# Minibinder variants against Cas2

The site on the CRISPR-associated endoribonuclease Cas2 from Gammaproteobacteria poses a problem of mixed chemistry. Its strands and loops present leucines and phenylalanines alongside charged side chains and exposed backbone. A binder has to cover the greasy surface without stripping water from polar groups and leaving them unpaired.

Target sequence: MPKPLWLIGYDIACPKRLRKMQRRCASQGWALQKSLFLFALTVPERQALCRELQRLIDPQEDRLLCLPFDTPPGSFHLGPRSDYLLIHTDPRLNDFVF

Starting binder sequence: MSEKLKEALRKLKELRELKRALEELAEIASEKLKEKIYRDIFVLFRAISNIKRAIEAGEDPKKIITALEILLKAFREELEIHREEYEREVQ

The two are predicted to dock like this:
Amino acid sequence: MPKPLWLIGYDIACPKRLRKMQRRCASQGWALQKSLFLFALTVPERQALCRELQRLIDPQEDRLLCLPFDTPPGSFHLGPRSDYLLIHTDPRLNDFVF
Amino acid sequence: MSEKLKEALRKLKELRELKRALEELAEIASEKLKEKIYRDIFVLFRAISNIKRAIEAGEDPKKIITALEILLKAFREELEIHREEYEREVQ
Repeated sequence: MPKPLWLIGYDIACPKRLRKMQRRCASQGWALQKSLFLFALTVPERQALCRELQRLIDPQEDRLLCLPFDTPPGSFHLGPRSDYLLIHTDPRLNDFVF
Repeated sequence: MSEKLKEALRKLKELRELKRALEELAEIASEKLKEKIYRDIFVLFRAISNIKRAIEAGEDPKKIITALEILLKAFREELEIHREEYEREVQ
């Protein structure tokens, strides 16, 4: 069974912590933009990742988002070009196309 | 309805308005810029759908508000970047 998709996002105040967070997310996730990453993780893997990421933030200054990011059943296009299916057609994500 | 839930729903409306602003810009943008904007629109479409499901499932409104604030900040910055690129292209 394909692993669920998760959107991980953050808002980090300190440049040093930001760099550590970006490096950690880039080591395993797919960057959608500078502060948003997509991960394919089982629920236990997501829990472990989120615990690890929480140790990287200052809870008084920083915020962390983890949101389910499942693809809807069937393929769809948001625009005129098929390259918006890159997430769907990436070999690492092909098992999650519905 | 709680005050936090009302705040969450207001912020969700703001996020939908931001998605619409991106859609409007994409309609007039060059092909290269349109491609970048559509990637943002896709992420927002999925995020909005999942936040609506979380609200319907009774998720803690404070968590919903935090998620919405992160998303609003990220995509407001993206919209400004795309608008600046658009303005350079039409000059």

The binder has 91 residues and faces Cas2 with helices 2 and 3. All structures and binding effects here are computed, not measured. Each variant is compared with the parent, the best design so far.

## E77F

On this prediction, E77F would make binding weaker. Binder E77, on helix 3, forms a salt bridge with target K34. Phenylalanine cannot pair with that charge, a likely cause of the loss, although the variant cannot be placed reliably on Cas2. The parent keeps E77.

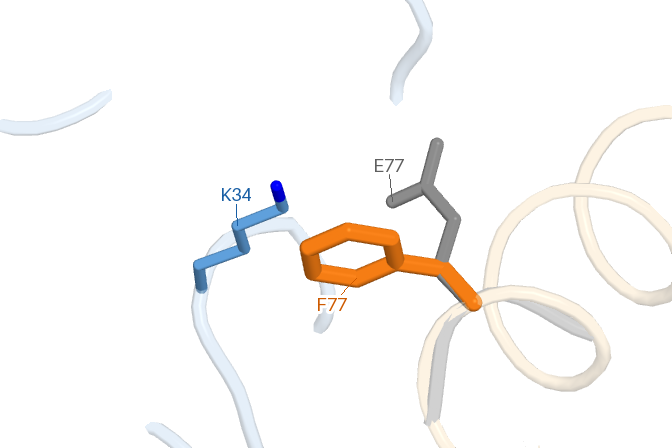
E77F laid onto the parent's pose, with the old side chain gray, the new one orange and target K34 blue. Each close-up shows one of several predicted models, with close polar atoms joined by dashes; the description keeps to bonds found in a majority of the models.

## L71M

Once L71M is in the sequence, predicted affinity is lower. Binder L71, on helix 3, nestles against target strand residues L36 and L65. Methionine is also hydrophobic, but longer and more flexible, so leucine's branched shape may matter. The variant's pose is uncertain, and L71 stays.

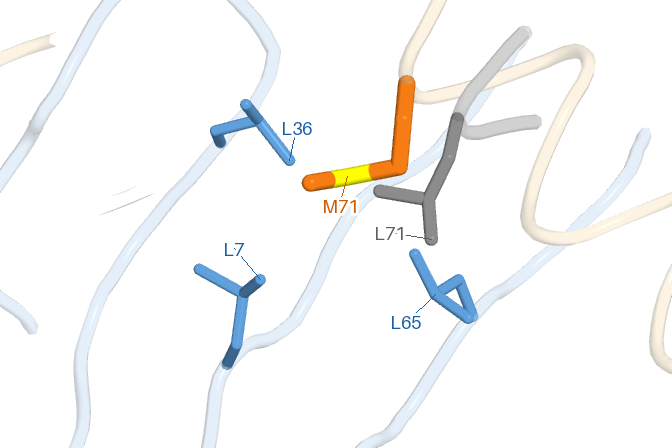
L71M with target L7, L36 and L65.

## E78R

What E78R does in the model is sharply reduce binding. Binder E78, on helix 3, lies against target Q33. Arginine reverses the charge and adds length, and without a dependable pose the two effects cannot be separated. The mutation is dropped.

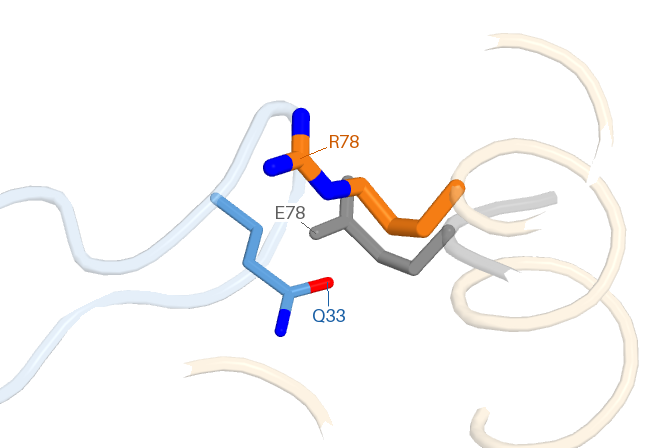
E78R with target Q33.

## I37E

Predicted binding under I37E is severely impaired. Binder I37, on helix 2, has no lasting contact with Cas2, and the variant has no well-defined placement, so contacts offer no explanation. A charge replacing a hydrophobic side chain may disturb the binder's own fold. I37 is retained.

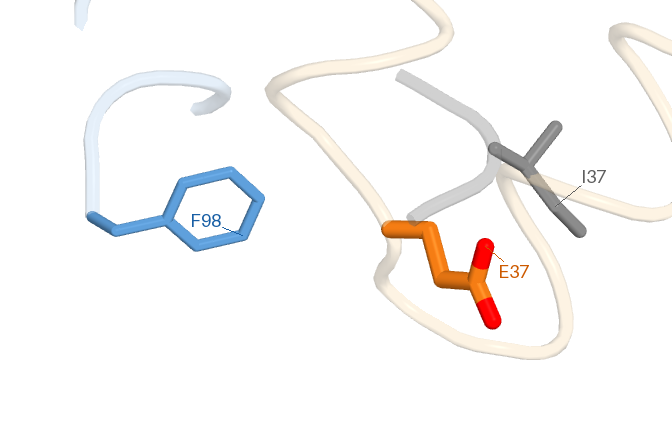
I37E with target F98.

## R53K

On this prediction, R53K would make binding stronger. Neither arginine nor lysine at this helix 2 position touches the target consistently, and both are positively charged. The binder settles into a different pose, but no direct contact accounts for the gain. This variant becomes the parent.

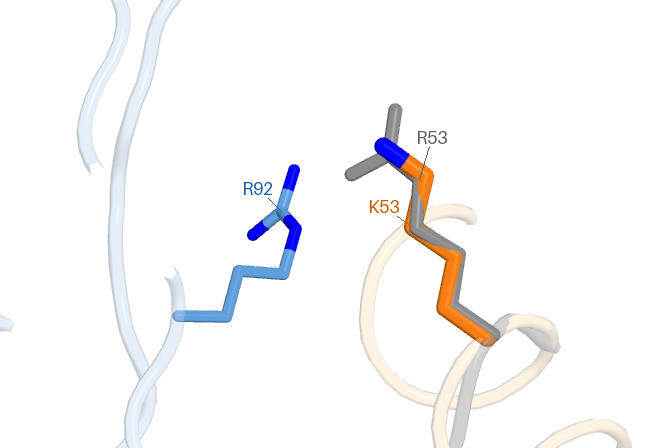
R53K with target R92, the old binder laid onto the new pose.

## E59T

With E59T in the sequence, affinity is expected to be about the same. This binder loop position makes no regular contact with Cas2 as either residue. Although the pose moves, the negative charge appears dispensable. The parent is unchanged.

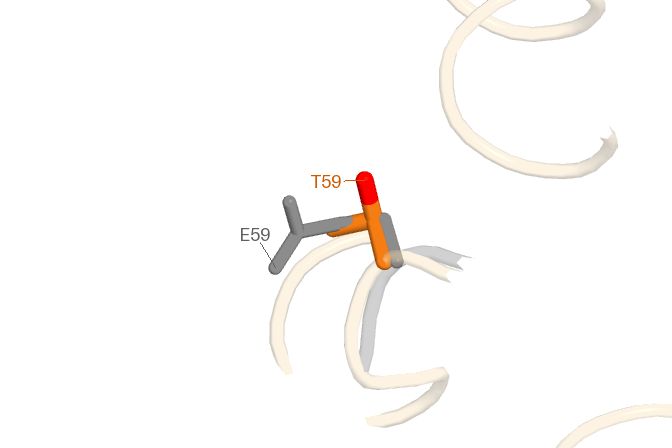
E59T, the old binder laid onto the new pose, with no target residue close enough to draw.

## T66W

The computed effect of T66W is a large drop in binding. Binder T66, on helix 3, rests against target strand residue R63. Tryptophan can stack on arginine in principle, but here it probably overfills a space suited to threonine. No trustworthy pose emerges, and T66 stays.

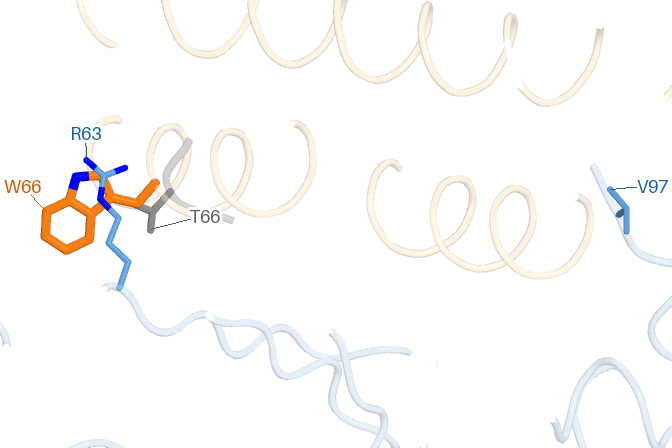
T66W with target R63 and V97.

## R39Q

Modelled binding under R39Q is essentially preserved. Binder R39, on helix 2, has no stable target partner, whereas glutamine meets target I87 in a shifted pose. The added contact brings no clear benefit, and the mutation is not carried forward.

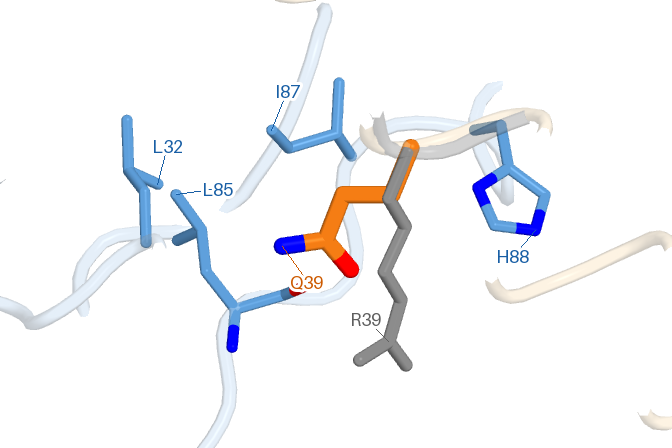
R39Q with target L32, L85, I87 and H88, the old binder laid onto the new pose.

## F42P

F42P is predicted to make binding weaker. Binder F42, on helix 2, sits against the target's aromatic F69 and F76. Proline only grazes F76, and the binder shifts. Lost aromatic packing is a plausible cause, and proline, lacking a backbone NH, may also distort the helix. The parent keeps F42.

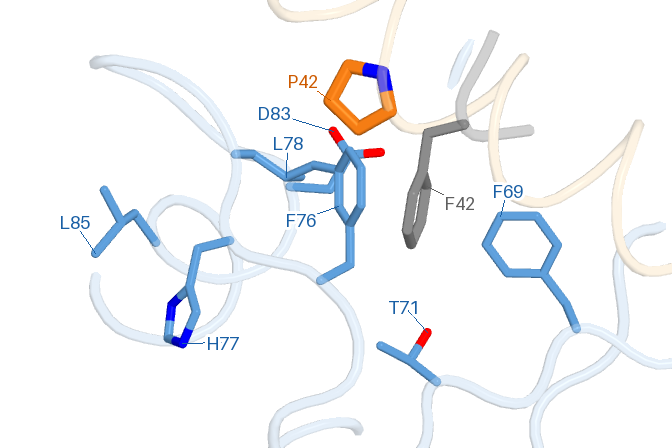
F42P with target F69, T71, F76, H77, L78, D83 and L85.

## A74M

Once A74M is in place, computed affinity is far lower. The methyl group of binder A74 touches target L36, suggesting that helix 3 runs close to the strand here. Methionine may wedge the surfaces apart, though its pose is too uncertain to confirm this. A74 is retained.

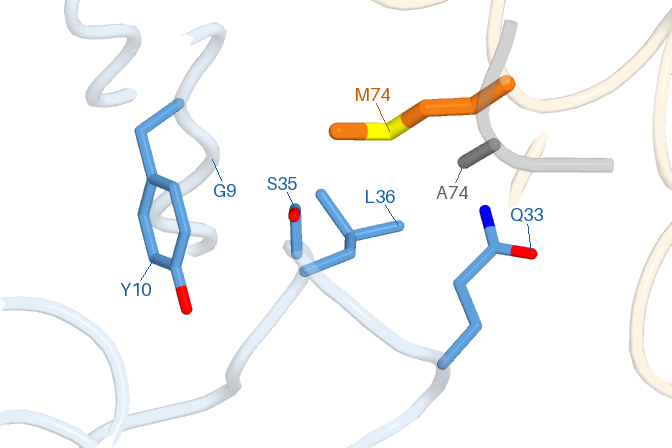
A74M with target G9, Y10, Q33, S35 and L36.

## N50Y

What N50Y does, basically, is leave predicted binding as it was. Binder N50, on helix 2, touches target L67 and hydrogen-bonds to the backbone of target P68. Tyrosine gives up these interactions and leans on P68 in an altered pose, where ring packing may offset the loss. The parent keeps N50.

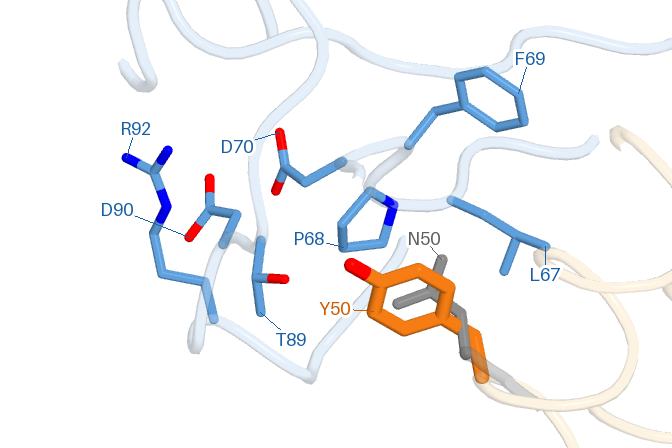
N50Y with target L67, P68, F69, D70, T89, D90 and R92.

## K63V

Binding under K63V is predicted to be impaired. Neither side chain at this helix 3 position engages Cas2 steadily, but the pose changes: binder K53 gains a salt bridge with target D70, while binder V43 loses contact with target F69. That exchange may be unfavorable, or valine's lower helix propensity may be responsible. K63 stays.

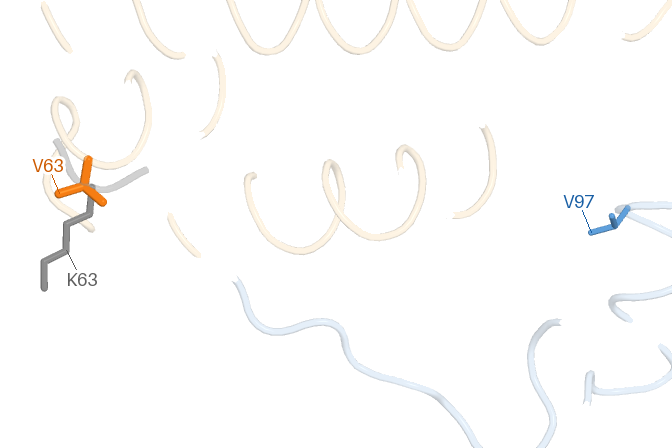
K63V with target V97.

## V43Y

On this prediction, V43Y would make binding much weaker. Binder V43, on helix 2, fits against target L32 and F69. Tyrosine brings a large ring and a hydroxyl to this hydrophobic spot. Crowding is a reasonable inference, though the variant has no reliable pose to inspect. The mutation is dropped.

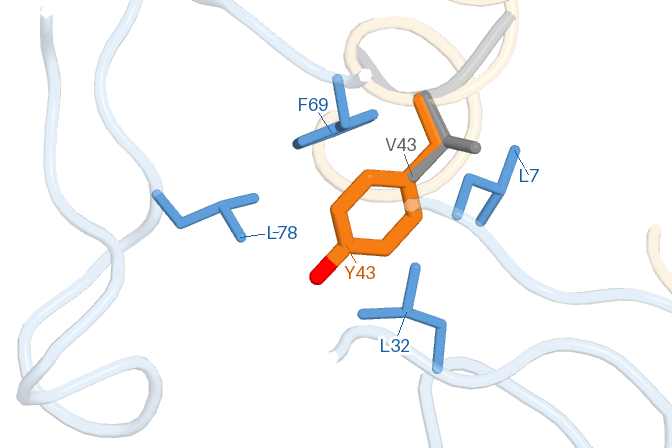
V43Y laid onto the parent's pose, with target L7, L32, F69 and L78.

## K53G

Once K53G is in the sequence, expected affinity is lower. Glycine, like lysine and arginine before it, makes no persistent target contact here. Its flexibility may loosen helix 2, although that does not explain lysine's advantage over arginine. The parent keeps K53.

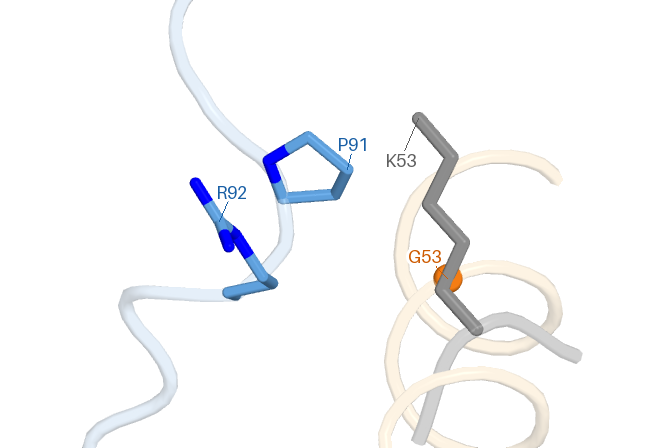
K53G with target P91 and R92.

## R46N

What R46N does in the model is greatly boost binding. Binder R46, on helix 2, touches target F69 and holds target D70 through a backbone hydrogen bond and a salt bridge. Asparagine keeps the F69 contact and the hydrogen bond, and lies against D70 without pairing with its charge.

Meanwhile, binder K53 takes up a salt bridge with D70, and binder N50 gains packing against target P68. The shorter side chain may let helix 2 seat better along this target loop. The K53 bridge is no guarantee of a gain, since it also appears with K63V. This variant becomes the parent.

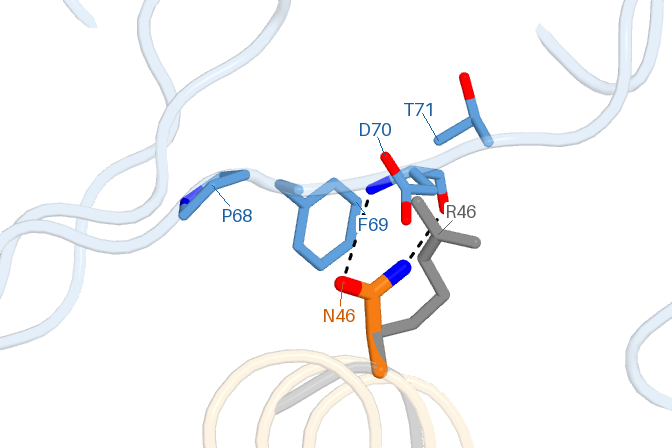
R46N with target P68, F69, D70 and T71, the old binder laid onto the new pose.

## E35D

Predicted binding under E35D is roughly preserved. Binder E35, on helix 2, touches target Y84 in the starting design but has no consistent partner in the current parent. Aspartate keeps the charge on a shorter side chain and finds no partner either. E35 stays.

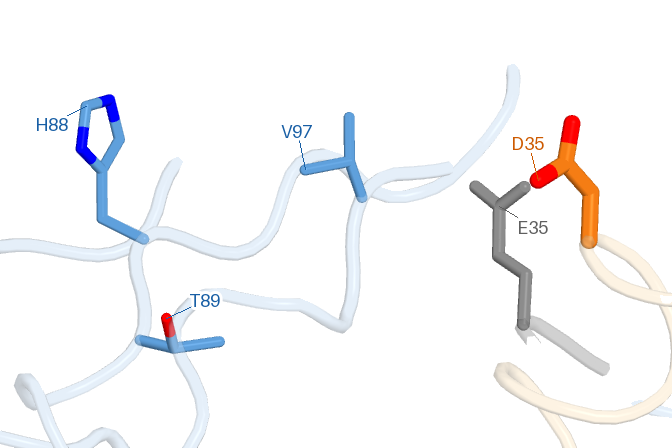
E35D with target H88, T89 and V97.

## R46N+R53K

The best design overall is R46N+R53K. It is predicted to bind far more strongly than the start, and its interface is modelled with confidence.

Final binder sequence: MSEKLKEALRKLKELRELKRALEELAEIASEKLKEKIYRDIFVLFNAISNIKKAIEAGEDPKKIITALEILLKAFREELEIHREEYEREVQ

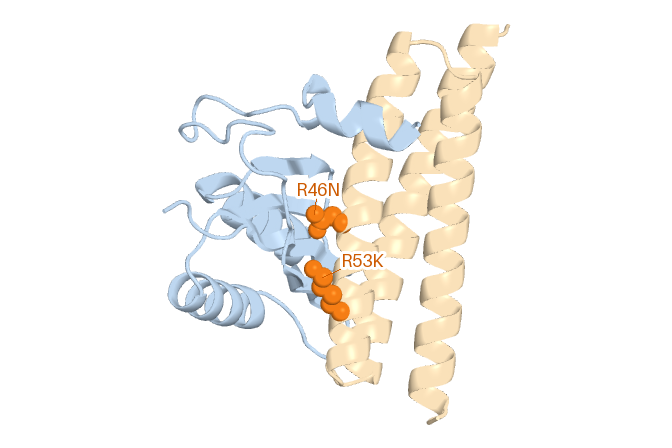
The whole final complex, with Cas2 pale blue, the binder pale orange and the R46N+R53K side chains as orange spheres.

## What Cas2 wants from a binder

The predictions favor closely fitted hydrophobic side chains over the target's strands. On binder helix 3, L71, A74 and F75 gather around target L36, while I70 covers target Y10 and R63 to L65. On binder helix 2, V43 meets target L7 and L32, I51 meets target L67, and aromatic F42 meets target F69 and L93. Binder Y38 and F45 reach target V97 and F96, respectively. Support for binder positions 38, 45, 51, 70 and 75 comes from contacts alone, as none is mutated.

Along the target loop around D70, the predictions favor a compact amide at binder position 46 that bonds to the backbone, with lysine at 53 pairing with the charge. Binder position 50 accepts asparagine or tyrosine. Binder K73, also unvaried, pairs with target D11. Glutamate is preferred to the replacements tried at binder positions 77 and 78, although the E77 salt bridge is not among the final contacts.

In the binder, the predictions argue most strongly against bulky side chains at 43, 66 and 74, arginine at 78 and glutamate at 37. They also disfavor methionine at 71, phenylalanine at 77, and residues less suited to a helix: proline at 42, glycine at 53 and valine at 63.